Biochemist: The starting design is an antibody Fv against a peptidase inhibitor family I36 protein from Kribbella.

The target is: MQLIRTLAVTAAVGSVVAGLGTIPAQAATGYARCPANRFCVFTGTNGSGVMAYFNDANDPNLGDTSGPRGMNNNIESIWNRRGDEWGLYNDANYKGGLTLILAGAKGNIEARYRNLATSVQDLRA

The Fv is: VH: QVQLVQSGAEVKKPGASVKVSCKVSGYTFRYLYIHWVRQAPGKGLEWMGGFIPRFRRPIYAQKFQGRVTMTEDTSTDTAYMELSSLRSEDTAVYYCATESLVKLERKPDYPWGRGTLVTVSS VL: QSALTQPPSASGSPGQSVTISCTGTSSDNGGKDFVSWYQQHPGKAPKLMIYEDDKRPSGVPDRFSGSKSGNTASLTVSGLQAEDEADYYCSSFDPNTGYTVFGTGTKVTVL

Computed backbone of the complex, before any changes:
């Protein structure tokens, strides 16, 4: 079973649930919203816009109603906080043009590949 | 730096097949997209297809569908293009060219092999 | 698949400029139909001169410039030099399909 986790976090709002120690009241923004051990995708450059993330579940169609809202053809930056590679594919079902995201990679997708991804895949063996 | 070393020139008869090799060094083979492009004498560049070694996934130009097979050998970091049912109009220089699938960095140069001349004559 | 259309030839004197057009690029993928330009001297493999419409790889002189407007891309070679005499090809890549198409080619002559 593939698990797809969507955290729709919009800019600059909210509180962090307190743990041990003091956490500022400010909501995390940009790339800092990306949880550890997740592959995070963003609708803007430099970790801006709407964020979604994945752990070990693929999304064969970002455009269907069960996927993260607003991600289909709209991914512009990423932070892969997982230890595995991920594939961004321009068609559903892991087809079409491939953009390879290395483990630990963070940054903007090159212009000609931005806003095209329709499926995402964990590239474990 | 990425280097591409192609196999030597070949002379073939009509109806035969040819298999051109392209050995890659200086970059991680499974991170590549490999293009195959040919050029008939005095003519322009013609894209034949591409290949993604990580998934053994070919993408063939429609004109060559059914005649071309693109493969690899990851133990030697070598890509292959095989063209079957050769005709005289298949006489051309056959190039391999690479680009990285990793699209978060400044792009490397798009290196090309030196080309492999295939002559089809009766 | 169809080729992109280029003029078959262009010429200029040393120090002048030559502009080569490339038509048939698509605008219906949100402007993601980026154009590359290749230079090819006789007997040599093509060399990338411009990528993403207007960007130069390391080592390409700034007298080579690219632009795109609508479905037409252009390569301009300013300050023309003898070594610029070569064939020039545009190319577009469709990131949705992975397909590449080349232009018909332009022979540049330096007079």
């Amino acid at each position: 079973m593939q698990l797809i986790r969507t955290l729709a976090v919009t800019a600059a709002v909210g509180s962090v649930v307190a743990g041990l120690g003091t956490i500022p009241a400010q909501a995390a923004t940009g790339y800092a919203r990306c949880p550890a051990n997740r592959f995070c995708v963003f609708t803007g450059t430099n970790g801006s816009g709407v964020m979604a993330y994945f752990n070990d579940a693929n999304d064969p169609n970002l455009g269907d109603t069960s996927g993260p809202r607003g991600m289909n053809n709209n991914i512009e930056s990423i932070w892969n906080r997982r230890g595995d590679e991920w594939g961004l594919y321009n068609d559903a079902n892991y087809k079409g043009g491939l953009t390879l995201i290395l483990a630990g990679a963070k940054g903007n997708i090159e212009a000609r590949y931005r806003n095209l991804a329709t499926s995402v895949q964990d590239l474990r063996a | 730096q990425v280097q591409l070393v192609q196999s030597g020139a070949e002379v073939k008869k009509p109806g035969a097949s040819v298999k051109v090799s392209c050995k890659v060094s200086g970059y991680t083979f499974r991170y590549l997209y490999i293009h195959w492009v040919r050029q008939a004498p005095g003519k322009g560049l013609e894209w034949m297809g591409g290949f993604i070694p990580r998934f053994r996934r070919p993408i063939y130009a429609q004109k060559f569908q059914g005649r071309v097979t693109m493969t690899e050998d990851t133990s030697t970091d070598t890509a292959y293009m095989e063209l079957s049912s050769l005709r005289s109009e298949d006489t051309a220089v056959y190039y391999c060219a690479t680009e990285s699938l990793v699209k978060l960095e400044r792009k490397p140069d798009y290196p090309w092999g030196r080309g492999t001349l295939v002559t089809v004559s009766s | 698949q169809s080729a992109l259309t280029q003029p078959p030839s262009a010429s200029g004197s040393p120090g002048q400029s030559v502009t080569i057009s490339c038509t048939g690029t698509s605008s219906d993928n949100g402007g993601k139909d980026f154009v590359s330009w290749y230079q090819q001297h006789p007997g040599k493999a093509p060399k990338l001169m411009i990528y993403e419409d207007d960007k130069r790889p390391s080592g390409v002189p700034d007298r080579f410039s690219g632009s795109k407007s609508g479905n037409t891309a252009s390569l301009t070679v300013s300050g023309l030099q003898a070594e610029d005499e070569a064939d020039y090809y545009c190319s577009s890549f469709d990131p949705n399909t992975g397909y590449t198409v080349f232009g018909t080619g332009t022979k540049v002559t330096v007079l």

How does it sit?

Structural biologist: All structures and outcomes here are computed, with binding judged from predicted interface quality and no experiment behind it. H: and L: mark the heavy and light chains, each numbered sequentially, and unprefixed residues are the target's.

CDR-H3 pairs its backbone with Leu100 and Glu110. H:Arg30, H:Tyr31 and H:Arg54 gather around Glu85, while H:Phe55 rests on Leu123. The light chain covers Leu116 and the short helix from Ala111 to Tyr113. We compare each mutant with the template, meaning the best design so far.

Biochemist: What does L:G98Q do?

Structural biologist: Predicted affinity rises, and this mutant becomes the template. The glycine in CDR-L3 has no lasting contact with the target. Glutamine reaches Gly97, lying against it and hydrogen bonding to its backbone. An amide plausibly suits a loop that offers mostly backbone groups.

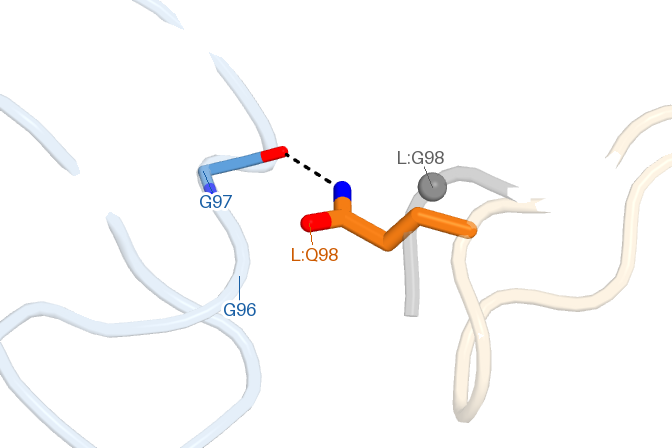
L:G98Q beside Gly96 and Gly97, with the old side chain gray, the new one orange and target residues blue. Dashes in these pictures mark polar contacts in a single prediction; the discussion ignores those that don't recur across predictions.

Biochemist: And H:K103R, in CDR-H3?

Structural biologist: It ranks about level, so lysine stays. Both residues lie against Thr99, Glu110 and Tyr113, close to the like charge of Arg112. Arginine adds hydrogen bonds to Tyr113 and the Leu98 backbone, but a backbone bond to Thr99 goes, so gains and losses may cancel.

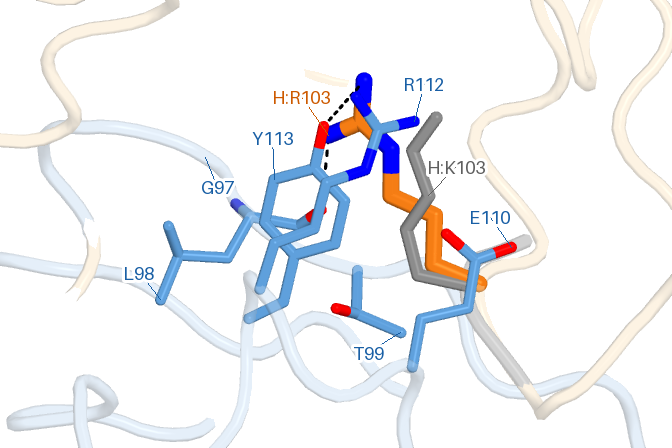
H:K103R with Leu98, Thr99, Glu110, Arg112 and Tyr113.

Biochemist: What about H:F55V, in CDR-H2?

Structural biologist: Predicted affinity falls sharply. Phenylalanine leans on Leu123, and a short, branched valine may be unable to fill that space. The mutant cannot be placed reliably on the target, however, so this explanation is tentative.

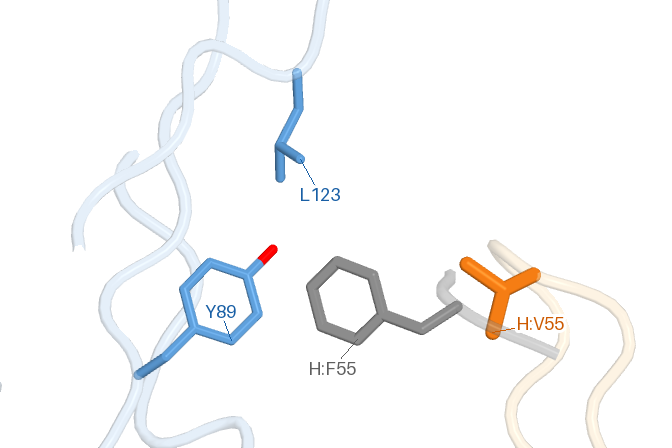
H:F55V with Tyr89 and Leu123.

Biochemist: How does H:L101D fare?

Structural biologist: The calculation strongly disfavors it. This CDR-H3 residue runs along a target strand, and its backbone bonds to Thr99 and Leu100 survive. What disappears is leucine's packing against Leu100. Aspartate probably also pays for bringing a charge beside that nonpolar side chain.

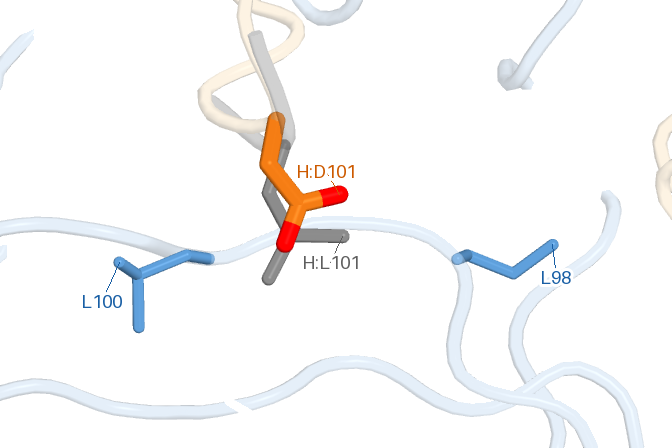
H:L101D with Leu98 and Leu100.

Biochemist: What happens with L:F34D, in CDR-L1?

Structural biologist: Predicted affinity is essentially unchanged, and the template stands. The ring covers Ala111 and Arg112. Aspartate gives up Ala111 but forms a salt bridge with Arg112 and a hydrogen bond to its backbone, apparently a fair exchange.

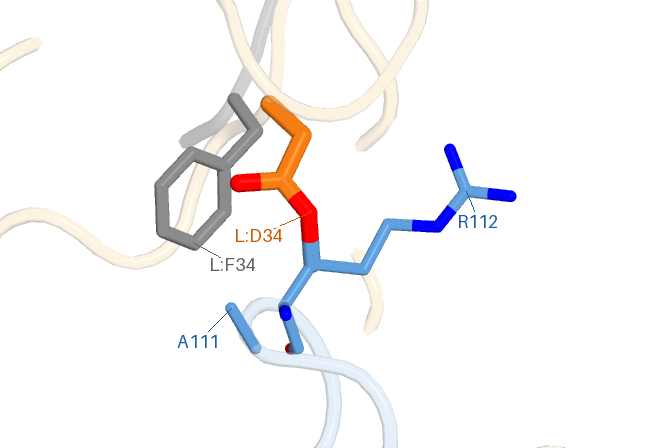
L:F34D with Ala111 and Arg112.

Biochemist: And L:F93M, in CDR-L3?

Structural biologist: It ranks higher and is carried forward. Either side chain sits against Tyr113, so the direct contact doesn't explain the gain. Nearby, L:Asn96 gains a backbone hydrogen bond with Gly97, although H:Val102 loses touch with Leu100. Replacing the rigid ring may let the light-chain loop settle differently.

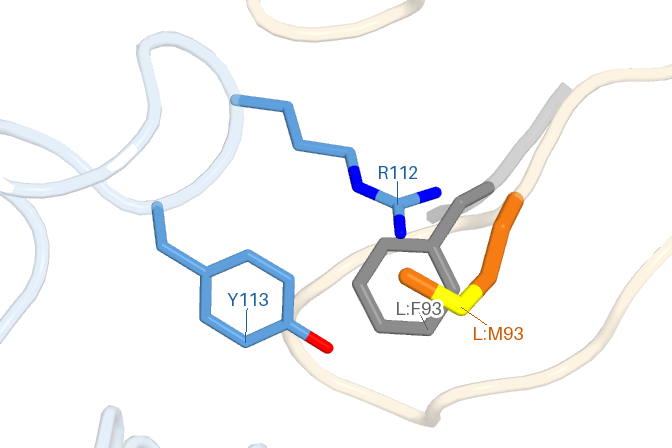
L:F93M with Arg112 and Tyr113.

Biochemist: What comes of H:P108K?

Structural biologist: It is expected to hurt, so proline stays. Neither residue at this CDR-H3 position holds a steady target contact, and the bond between L:Asn96 and Gly97 is lost. Removing proline may loosen the loop with nothing here to compensate.

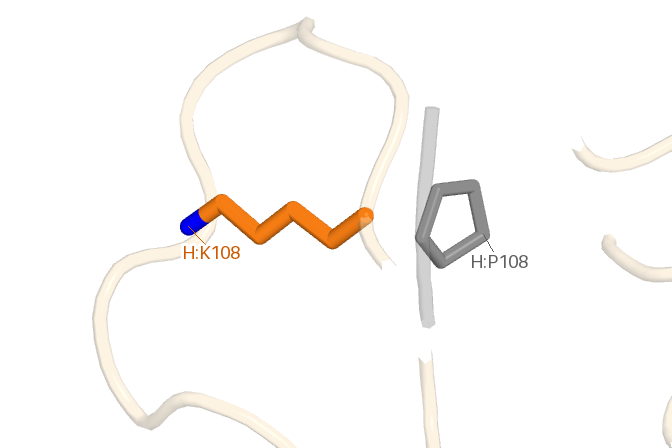
H:P108K, with no target residue close enough to be drawn.

Biochemist: Suppose we take H:L104A + L:M93F.

Structural biologist: That mutant ranks far lower. H:Leu104 in CDR-H3 nestles against Ile78 and Ile109, whereas alanine engages neither. The restored L:Phe93 still meets Tyr113, but the Fv shifts, and H:Lys103 loses its Thr99 packing and its backbone pairing with Glu110. Losing a hydrophobic anchor is a plausible cause, though the pair also reverses a favored mutation, so the blame cannot go to alanine alone.

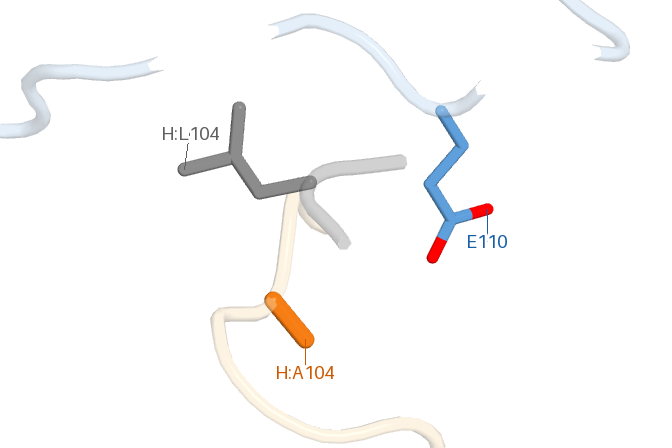
H:L104A with Glu110, the old binder laid onto the new pose.

Biochemist: What about H:Y31F + H:R54F?

Structural biologist: Predicted affinity is much lower. In CDR-H1, H:Phe31 keeps Leu100 and Leu102 but lacks the hydroxyl that bonds to Glu85. In CDR-H2, H:Phe54 touches Leu100 and Leu123 but loses arginine's salt bridge to Glu85 and its bond to the Leu123 backbone. The mutations aren't separated, but together they suggest that Glu85 needs polar partners despite its greasy surroundings.

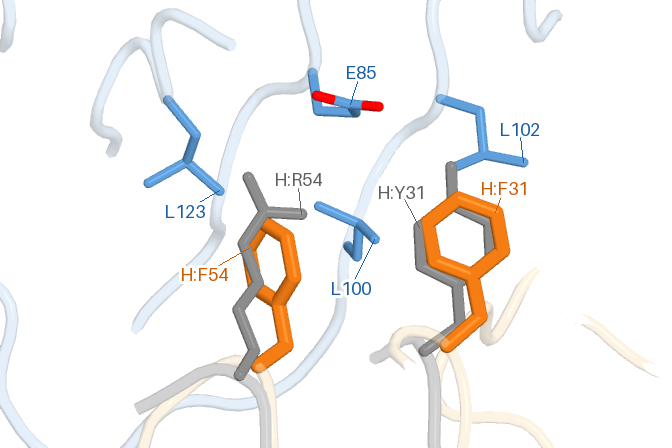
H:Y31F + H:R54F with Glu85, Leu100, Leu102 and Leu123.

Biochemist: How does H:L101A compare with the template?

Structural biologist: Predicted affinity falls. Alanine keeps the backbone pairing with Leu100 and adds a backbone bond to Thr99, yet the packing against Leu100 is gone, and contacts around H:Phe55 rearrange. Since aspartate loses the same packing, leucine's nonpolar bulk seems to matter in its own right.

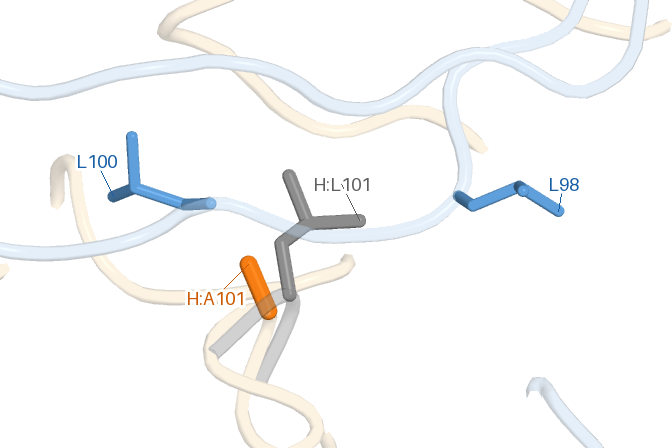
H:L101A with Leu98 and Leu100.

Biochemist: And H:K103R + H:P108K together?

Structural biologist: The calculation favors the pair, which becomes the template. H:Arg103 keeps lysine's contacts and adds hydrogen bonds to Tyr113 and the Leu98 backbone, plus a salt bridge with Glu110. H:Lys108 also bridges to Glu110, where proline offered nothing.

Alone, the arginine is neutral on an earlier template and the lysine is disfavored, and neither forms that bridge. They appear to cooperate, perhaps through a loop arrangement that brings both charges to Glu110.

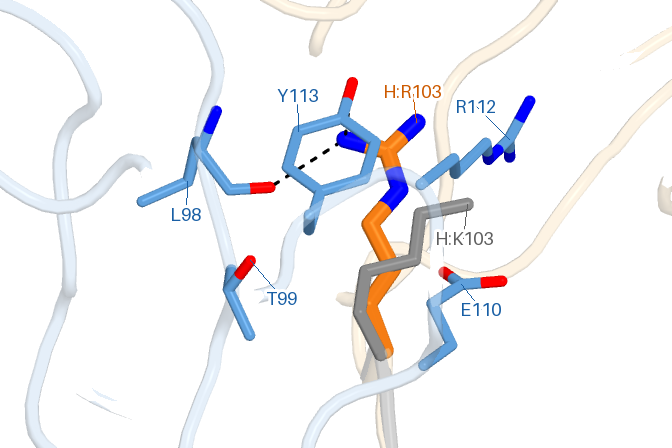
H:K103R with Leu98, Thr99, Glu110, Arg112 and Tyr113.

Biochemist: What does L:M93T do?

Structural biologist: The ranking hardly moves, and methionine is kept. It lies against Arg112 and Tyr113, while threonine only grazes Arg112. That packing therefore seems dispensable, and the earlier gain here may owe more to removing phenylalanine than to adding methionine.

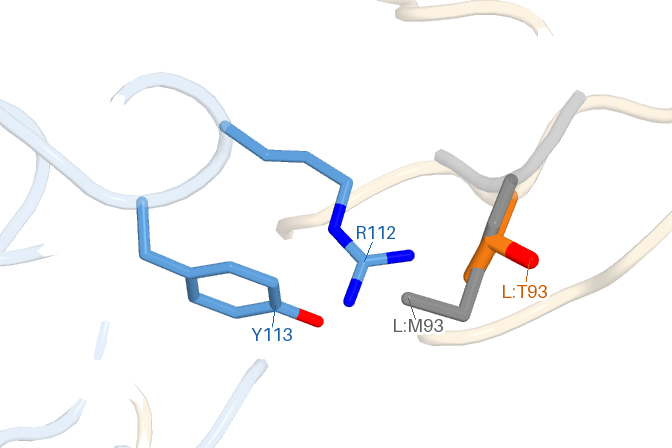
L:M93T with Arg112 and Tyr113.

Biochemist: How about H:E105Y, in CDR-H3?

Structural biologist: It is expected to hurt badly. Glutamate holds Asn108 through backbone and side-chain hydrogen bonds and forms a salt bridge with Arg114. Tyrosine loses all of this and merely brushes Glu110. The bridges from H:Glu99 to Arg112 and from H:Arg103 to Glu110 also go, suggesting that the bulky, neutral ring unsettles the wider polar network.

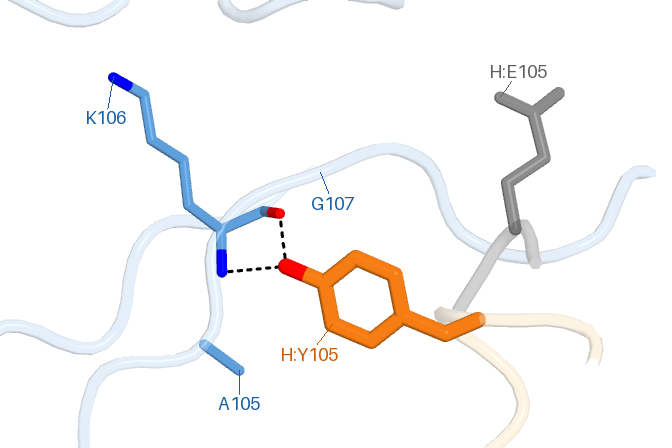
H:E105Y with Ala105, Lys106 and Gly107, the old binder laid onto the new pose.

Biochemist: And H:F55D + H:E99Q?

Structural biologist: Predicted affinity falls steeply. H:Asp55 leaves the ring's partners, Leu98 and Leu123, and scarcely reaches Gly96 and Gly97. In CDR-H3, neutral H:Gln99 loses the salt bridge to Arg112 and only skims Tyr113. H:Arg54 also loses its bridge to Glu85. Hydrophobic packing and charge pairing vanish together, so either mutation or both could be responsible.

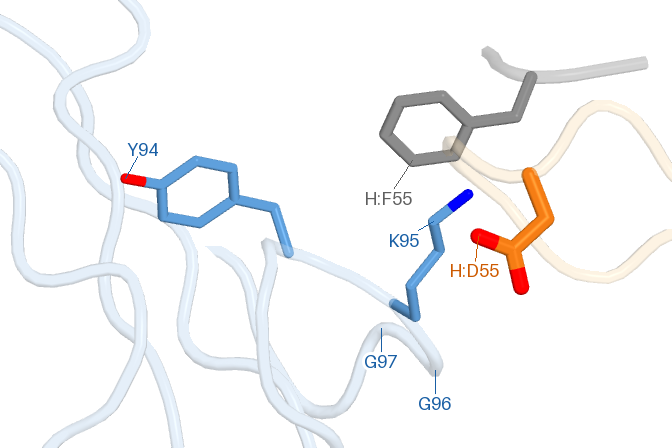
H:F55D with Tyr94, Lys95, Gly96 and Gly97, the old binder laid onto the new pose.

Biochemist: What happens with H:Y31R + H:F55W?

Structural biologist: It ranks lower. H:Arg31 replaces tyrosine's hydrogen bond to Glu85 with a salt bridge, but H:Arg30 loses its own. Tryptophan trades Leu98 and Leu123 for Tyr89, Gly97 and Leu100, hydrogen bonding to Tyr89. Crowded positive charges or the relocated ring might outweigh the new contacts, and this mutant cannot tell us which.

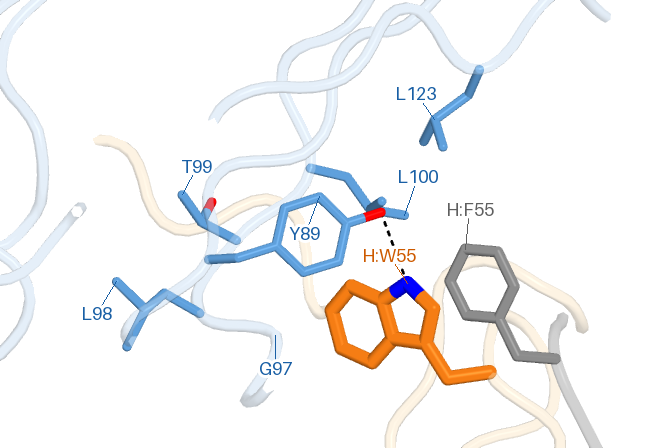
H:F55W with Tyr89, Gly97, Leu98, Leu100 and Leu123.

Biochemist: And H:F55Y?

Structural biologist: Predicted affinity is about the same, so phenylalanine stays. Tyrosine remains against Leu98 and gains a hydrogen bond to Tyr89, while the Leu123 contact and the bridge from H:Arg103 to Glu110 drop out. A ring of similar size seems to be tolerated.

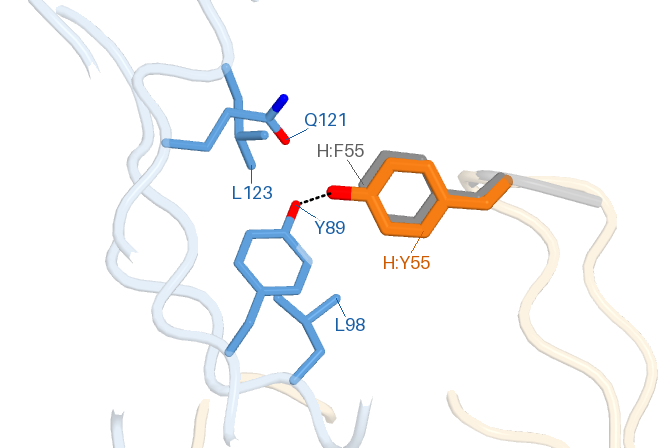
H:F55Y with Tyr89, Leu98, Gln121 and Leu123.

Biochemist: Which design comes out best overall?

Structural biologist: The one carrying H:K103R + H:P108K + L:F93M + L:G98Q. It ranks far higher than the start, and its interface is predicted with confidence.

Its sequence is: VH: QVQLVQSGAEVKKPGASVKVSCKVSGYTFRYLYIHWVRQAPGKGLEWMGGFIPRFRRPIYAQKFQGRVTMTEDTSTDTAYMELSSLRSEDTAVYYCATESLVRLERKKDYPWGRGTLVTVSS VL: QSALTQPPSASGSPGQSVTISCTGTSSDNGGKDFVSWYQQHPGKAPKLMIYEDDKRPSGVPDRFSGSKSGNTASLTVSGLQAEDEADYYCSSMDPNTQYTVFGTGTKVTVL

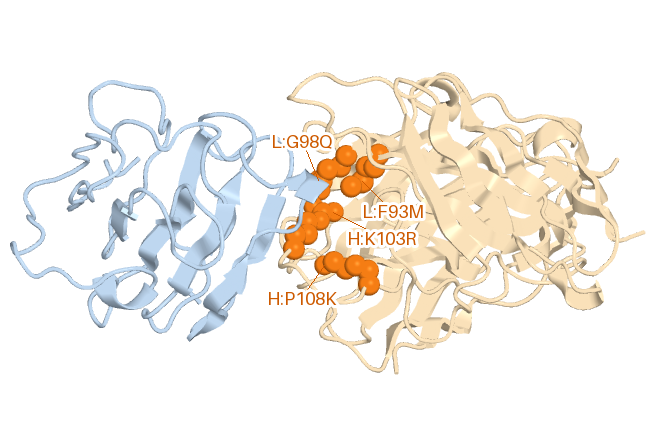
The whole final complex, with the target pale blue, the binder pale orange and side chains that differ from the start as orange spheres.

Biochemist: So what does this target want from a binder?

Structural biologist: The predictions favor a CDR-H3 that pairs its backbone with Leu100, Asn108 and Glu110, with leucine at H:101 and probably H:104. Its charges should complement the target's: H:Glu105 for Arg114, H:Arg103 together with H:Lys108 for Glu110, and, less certainly, H:Glu99 for Arg112.

They also favor polar partners for Glu85, supplied by H:Arg30, H:Tyr31 and H:Arg54, and phenylalanine or tyrosine at H:55. In the light chain, glutamine at L:98 suits the Gly97 loop, L:93 accepts methionine or threonine, and L:34 accepts phenylalanine or aspartate.

The calculation argues against a small or acidic residue at H:101, valine at H:55, tyrosine at H:105, stripping Glu85 of its polar partners, and introducing H:Lys108 without H:Arg103.